# Substitutions in a nanobody designed against a DUF1902 protein

The target was a DUF1902 domain-containing protein from a Rhodothermaceae bacterium.

Target sequence: MARTYSVTISVYEDGTLAITDSDITGLIIEVSSTEELLAELPRVASELLRLNHGLTDKEIAEAALIPQIIPVDDSVHQQITTALLSLPRQLGACVDHSHSPQYA

Starting nanobody (VHH), numbered sequentially along the chain: EVQLVESGGGLVQTGGSLRLSCTASGSLSSFILMGWYRQVPGTQYELVAGISPRGQEYYEDSVKGRFTISRDNAKNTLYLQMNSLKPEDTGMYYCAGFGRGADPFSWGQGTQVTVSS

Modelled complex:
């Protein structure tokens, strides 16, 4: 079953991109560029879905992120929207839980 | 390579308070997200509270109003103030962080919190 999760991306005046609201519990990361966002968001979202929502690896791989951007202006909105076209529609096989916390 | 070390756990009565500390071996600015998780053995880890570098906070519904996450960047320390504790708050509490780059995920070893009825 495919699942969709919203992520609200806020853009601050200093160029910081932050997830300020999401259906994924605890997803409140901040990054300094769209490149960093594309690198970090899928990994962190996948781990939080496993840890906080109890999803299996298959469910995570099929999950989709639906971005919503809160820009400072239309130019920034278009720029970030274009960059997010590189964001995978589904998280795919990006999950690696070999380092999941256990006990010592 | 940043190490996280938790402390401040213990045994406390229902209604009591504890403050957990998590000291990092490096700068907290190396994390894009930090938080506290807890686990009762045989269950999944549960996110209790999280904090972003600029201070945006997240709390699980069951701890809202009772727990407060904070950080002191000068001391490289993350805190969890736990008030009005309940037996259901019993568990092993872990400080966790997501760093930047390829694989900068970190957990501490945990600190036990036990709340007696």
């Amino acid at each position: 079953m495919a699942r969709t999760y919203s992520v609200t991306i806020s853009v601050y005046e200093d160029g910081t991109l932050a997830i300020t609201d999401s259906d994924i519990t605890g997803l409140i990361i901040e990054v300094s560029s769209t490149e960093e966002l594309l690198a970090e968001l899928p990994r962190v979202a996948s781990e939080l879905l496993r840890l906080n929502h109890g999803l299996t690896d298959k469910e995570i791989a099929e999950a989709a992120l639906i971005p919503q951007i809160i820009p400072v202006d239309d130019s920034v909105h278009q720029q970030i929207t274009t960059a997010l076209l590189s964001l995978p529609r589904q998280l795919g096989a990006c999950v690696d839980h070999s380092h999941s916390p256990q006990y010592a | 390579e940043v190490q996280l070390v938790e402390s401040g756990g213990g045994l406390v009565q229902t209604g009591g308070s504890l403050r957990l500390s998590c000291t990092a071996s490096g700068s907290l600015s190396s994390f894009i997200l930090m938080g506290w998780y807890r686990q009762v053995p045989g269950t999944q880890y549960e996110l209790v509270a999280g904090i972003s570098p600029r201070g945006q906070e997240y709390y699980e519904d069951s701890v809202k109003g009772r727990f407060t996450i904070s950080r002191d960047n000068a001391k490289n320390t993350l805190y969890l103030q736990m008030n009005s504790l309940k037996p259901e708050d019993t568990g092993m509490y872990y400080c966790a962080g997501f760093g930047r780059g390829a694989d900068p995920f970190s957990w501490g070893q945990g600190t036990q919190v036990t709340v007696s009825s």

All structures and binding effects are model predictions and may differ from what experiments would show.

## 1. G101→T

Binder G101, in CDR3, made a backbone hydrogen bond to R43 on a target helix. The predicted grip of the G101→T variant on the target neither tightened nor loosened appreciably, and the starting design remained the current lead. T101 hydrogen-bonded to target E40 through both backbone and side chain. Binder Q56 also reached target T20, while binder F105 and W107 lost target P101. These gains and losses may have cancelled out.

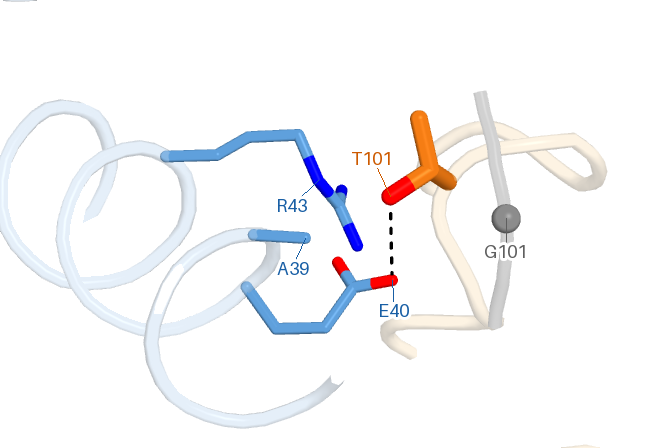
G101→T, with the old residue in gray, the new one in orange and target A39, E40 and R43 in blue. Only one of the repeated predictions is pictured each time, with dashes for its possible hydrogen bonds; a bond that most other predictions lack is treated as absent in the text.

## 2. S52→M

Binder S52, in CDR2, lay against target I28 and hydrogen-bonded to E30 on a target strand. The modelled interaction of the S52→M variant lost strength against the current lead, and serine was kept. The variant could not be placed reliably on the target. Methionine is longer and has no hydroxyl, so it probably both crowded the site and gave up the hydrogen bond.

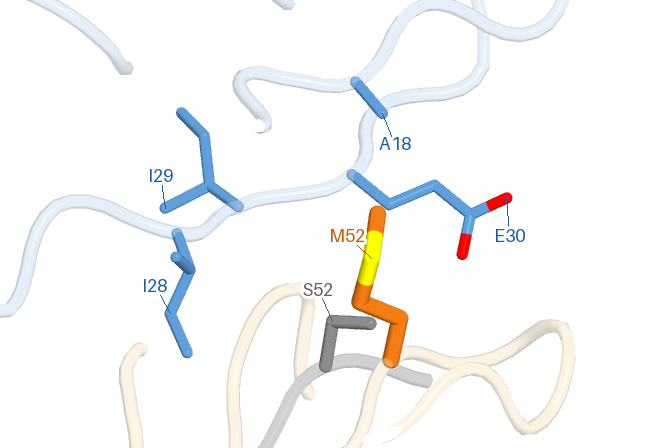
S52→M with target A18, I28, I29 and E30.

## 3. F105→A

Binder F105, in CDR3, rested against P101 near the target's C-terminus. In our computational screen, F105→A was predicted to strengthen binding, and the variant became the current lead. A105 only grazed target E47, and binder F98 lost its contact with target V44. These contacts did not explain the gain, although removing a bulky ring may have let CDR3 settle more favorably.

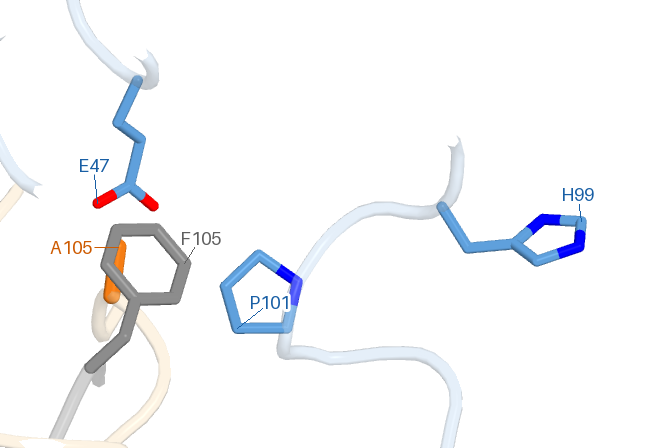
F105→A with target E47, H99 and P101.

## 4. Y58→G

Binder Y58, in CDR2, lay against T25 and G26 in a target loop. The computed grip of the Y58→G variant loosened greatly, and it was discarded. Its binding geometry was uncertain. A flat ring suits the accessible backbone around a glycine such as target G26, and removing it likely sacrificed that packing while making CDR2 more flexible.

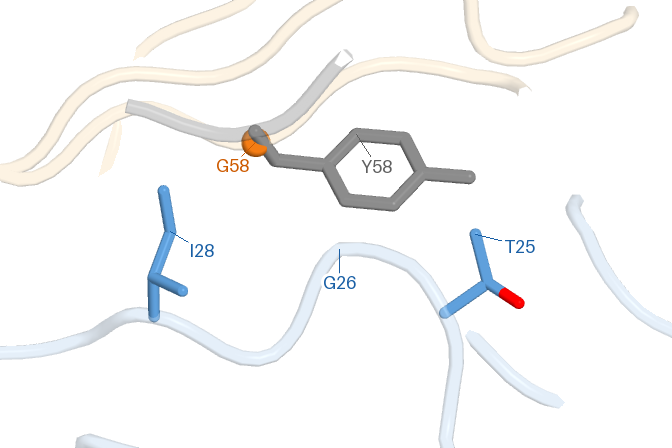
Y58→G with target T25, G26 and I28.

## 5. F98→R

Binder F98, in CDR3, contacted E47, L48 and L51 on the target's helical face. The predicted interaction of the F98→R variant was weaker than that of the current lead, which was retained. No dependable bound arrangement emerged. Although arginine could in principle pair with target E47, its charge was probably a poor match for the two leucines.

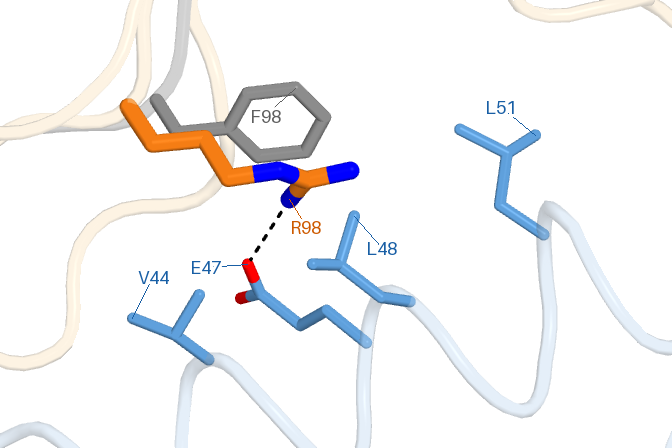
F98→R with target V44, E47, L48 and L51.

## 6. R54→G

Binder R54, in CDR2, formed salt bridges with target D14 and E30 and lay against Y12, T16 and E30. It also hydrogen-bonded to target T16 and, through its backbone, to E30. R54→G was predicted to weaken binding substantially and was not adopted. The variant's position on the target was unresolved. Glycine can replace none of the side-chain interactions, so the substitution likely removed an anchor in this acidic patch.

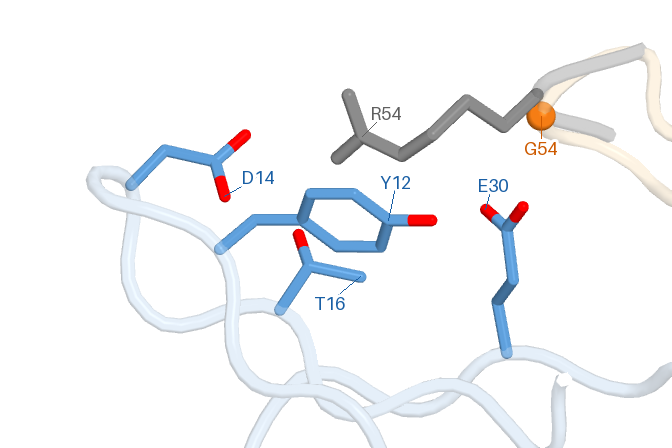
R54→G, overlaid on the earlier design's pose, with target Y12, D14, T16 and E30.

## 7. P104→R

Binder P104, in CDR3, had no consistent target contact in the current lead. The modelled grip of the P104→R variant tightened, and the substitution was carried forward alongside F105→A.

R104 formed a salt bridge with target E47, although it also approached the positively charged target R50. Binder D103 gained a salt bridge with target R43, and the backbone of binder A105 hydrogen-bonded to target E47, while binder G99 lost a backbone hydrogen bond to target R43. The complementary charge pairs along the helix apparently outweighed that loss and any repulsion.

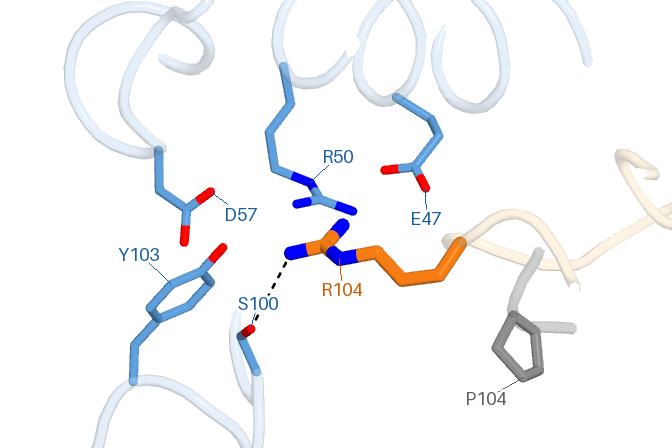
P104→R, with the earlier binder overlaid on the new pose, beside target E47, R50, D57, S100 and Y103.

## 8. F98→Y

The ring of binder F98 still sat against target E47, L48 and L51. The computed interaction of the F98→Y variant lost strength against the current lead, so phenylalanine stayed. Y98 kept its contacts with target E47 and L48 but not L51. The added hydroxyl may have shifted the ring or been costly to bury. As with arginine, greater polarity seemed to suit this site poorly.

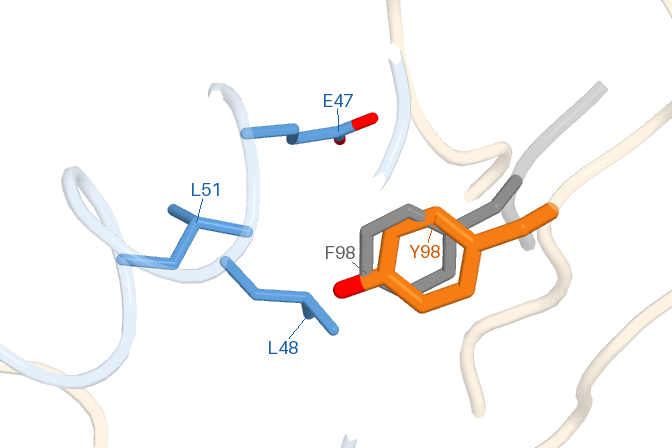
F98→Y with target E47, L48 and L51.

## 9. Q56→V

Binder Q56, in CDR2, leaned against I28 in a target loop. In our screen, Q56→V was predicted to weaken binding and was dropped. V56 made only marginal contact with target I28 and E30. Although more hydrophobic, the short, branched valine probably lacked the reach that let glutamine cover the isoleucine.

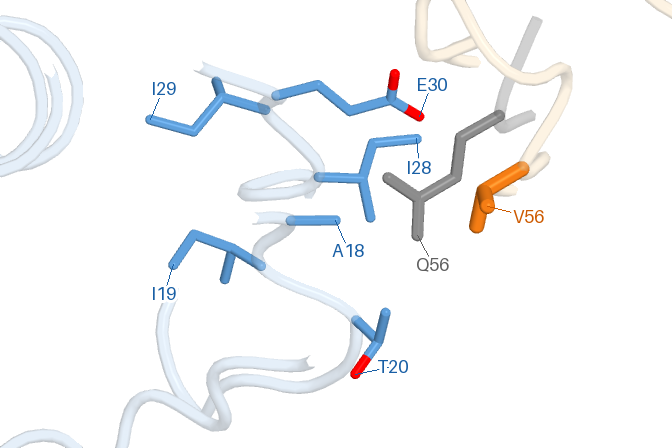
Q56→V with target I19, T20, I28 and E30.

## 10. S52→M

In the current lead, now carrying P104→R + F105→A, binder S52 touched and hydrogen-bonded to target E30. On this background, the predicted grip of the S52→M variant loosened sharply, and it was set aside. Once more, the complex could not be modelled with confidence. The CDR3 changes evidently did not compensate for the likely crowding and lost hydrogen bond in CDR2.

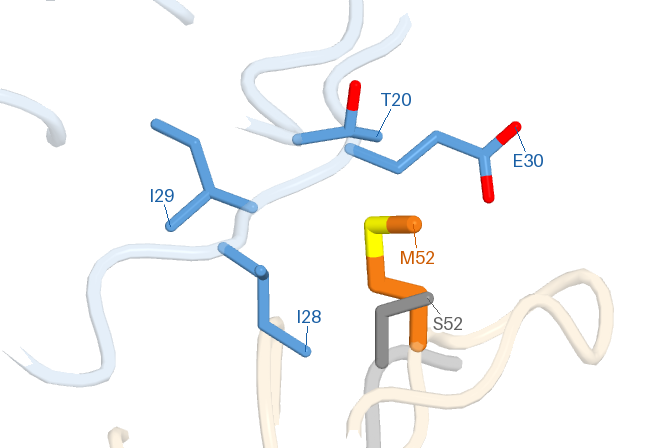
S52→M with target T20, I28, I29 and E30.

## 11. I51→Y

Binder I51, in CDR2, only brushed target I28. The modelled interaction of the I51→Y variant was weaker than that of the current lead, and isoleucine was retained. Y51 made similarly faint contact with target I28, so the interface offered no clear explanation. This position usually faces into the nanobody's own fold, where a larger ring might have disturbed the support for CDR2.

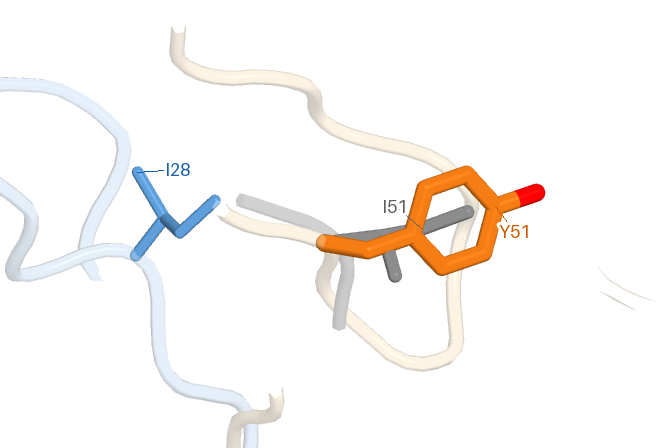
I51→Y with target I28.

## 12. S52→Y

Binder S52 sat close against target E30, its hydrogen-bond partner. S52→Y was predicted to weaken binding greatly, leaving the current lead unchanged. The variant had no well-defined placement on the target. Tyrosine retains a hydroxyl but carries it at the far end of a large ring, probably too distant to reproduce serine's short-range bond.

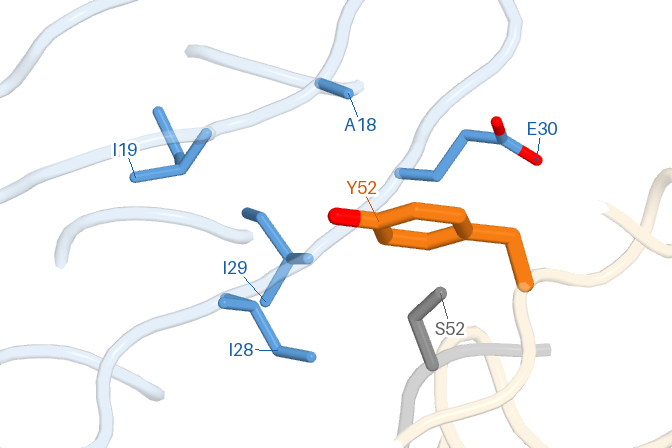
S52→Y with target A18, I19, I28, I29 and E30.

## 13. I32→W

Binder I32, in CDR1, contacted I29 on a target strand and E40 and V44 on the neighboring helix. The computed grip of the I32→W variant loosened markedly, and it was not kept. W32 preserved those contacts, reached target V31 and added a hydrogen bond to target E40, so lost contacts could not account for the result. The indole may have fitted between strand and helix only with strain, which extra contacts need not repay.

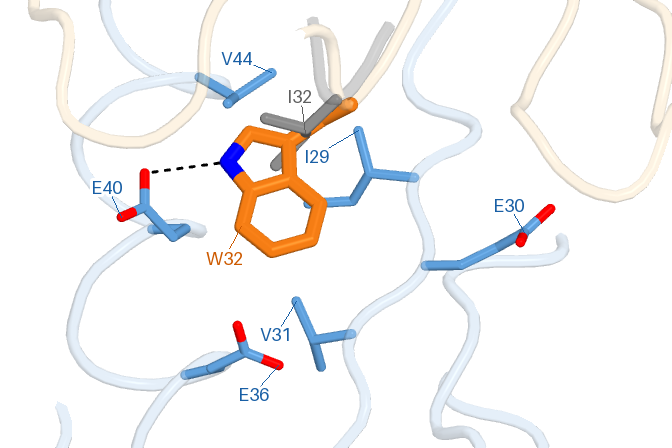
I32→W with target I29, V31, E40 and V44.

## 14. S52→D

The small, neutral binder S52 was hydrogen-bonded to the acidic target E30. The predicted interaction of the S52→D variant lost much strength against the current lead, and serine remained. The new contacts could not be assigned reliably. Aspartate is fairly small, which suggested that size was not the only constraint: its carboxylate would likely repel E30 and could not normally donate a hydrogen bond.

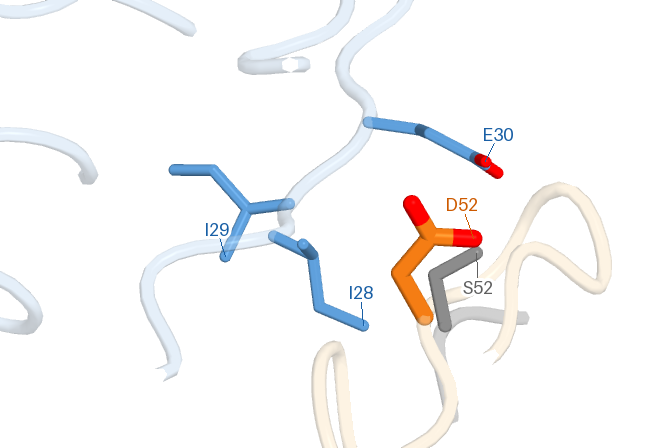
S52→D, overlaid on the earlier design's pose, with target I28, I29 and E30.

## 15. R104→L

Binder R104 formed a salt bridge with target E47 while lying near target R50. In our screen, R104→L was predicted to weaken binding severely, and arginine was kept.

L104 only skimmed target E47 and A104. The salt bridge from binder D103 to target R43 and the backbone hydrogen bond from binder A105 to target E47 disappeared, although binder Q56 gained a hydrogen bond to the backbone of target T20. Both lost neighboring bonds had arrived with R104, suggesting that arginine helped hold this whole stretch of CDR3 against the helix.

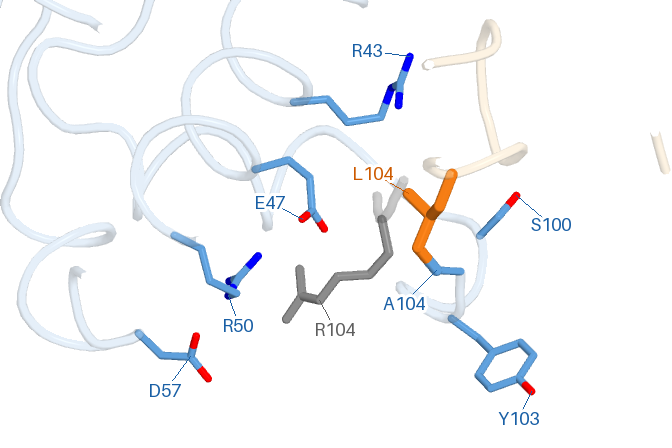
R104→L with target R43, E47, R50 and A104.

## 16. S52→K

Binder S52 retained its contact and hydrogen bond with target E30 in the current lead. The modelled grip of the S52→K variant loosened greatly, and it was discarded. Its bound orientation remained in doubt. Lysine offers a charge complementary to E30, but its long side chain probably could not fit where serine did, and it may also have repelled the nearby binder R54.

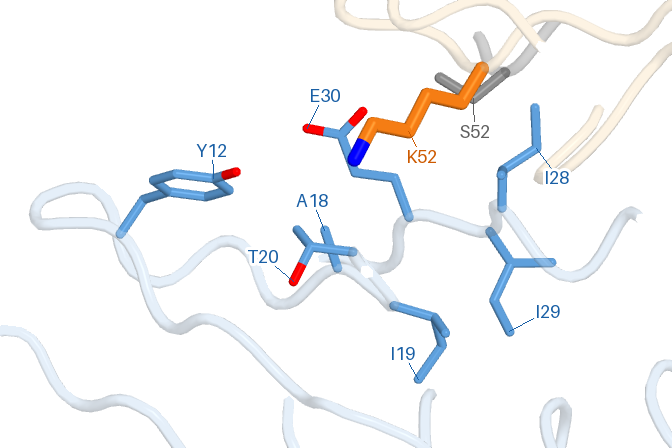
S52→K with target Y12, A18, I28 and E30.

## 17. R100→F

Binder R100, in CDR3, formed a salt bridge with E36 on the target's helical face. The predicted interaction of the R100→F variant gained greatly in strength over the current lead, and the substitution was adopted.

F100 lay against target E40, and binder Q56 gained a hydrogen bond to target E30. An exposed salt bridge often contributes little because water competes for both charges. A ring resting on the aliphatic part of E40 may have been worth more, and may also have improved the seating of CDR2.

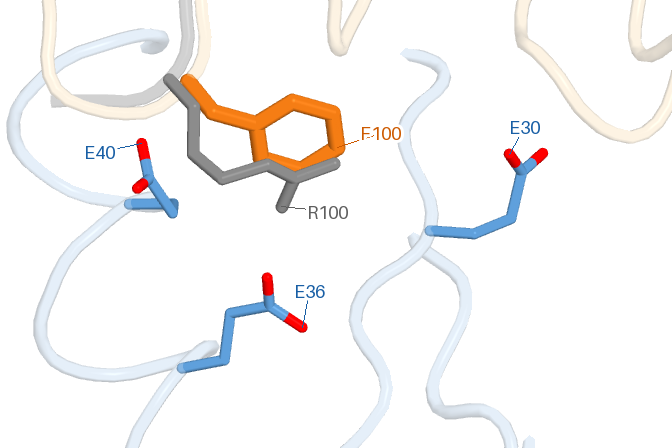
R100→F with target E30, E36 and E40.

## The resulting design and the target's preferences

The best design overall carried R100→F + P104→R + F105→A, all in CDR3. It was predicted to bind far more strongly than the starting nanobody, and its interface was modelled with confidence.

Final sequence: EVQLVESGGGLVQTGGSLRLSCTASGSLSSFILMGWYRQVPGTQYELVAGISPRGQEYYEDSVKGRFTISRDNAKNTLYLQMNSLKPEDTGMYYCAGFGFGADRASWGQGTQVTVSS

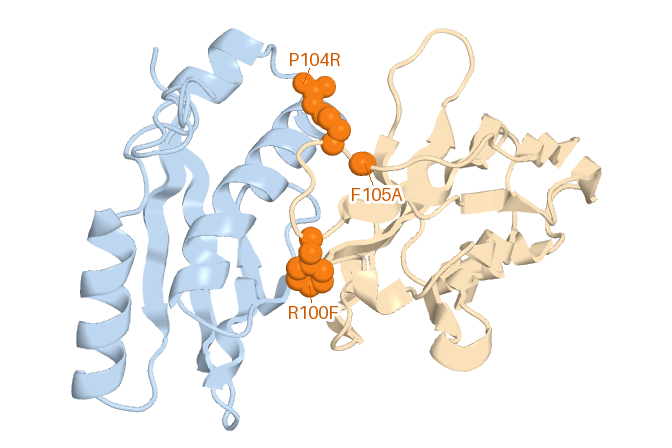
The final complex, with the target in pale blue, the binder in pale orange and the side chains that differ from the start as orange spheres.

On the target's strands and loops, the predictions favored keeping the original CDR2. This meant a small hydrogen-bond donor at binder position 52 for target E30, arginine at 54 for target D14, T16 and E30, a long polar side chain at 56 for target I19, T20, I28 and E30, and an aromatic ring at 58 over target T25 and G26.

Along the helical face, they favored isoleucine at binder position 32 against target I29, E40 and V44, phenylalanine at 98 against target E47, L48 and L51, and phenylalanine at 100 against target E40. They also favored arginine at binder position 104, which paired with target E47 while binder D103 paired with target R43, and a small residue at binder position 105. Binder L33, Y37, L47 and W107 added packing but were never varied.

The predictions disfavored bulk or charge at binder position 52, large rings at 32, 51 and 105, added polarity at 98, glycine at 54 or 58, valine at 56 and leucine at 104. Overall, they appeared to favor side chains matched in size and chemistry to each site over those that simply touched more of the target.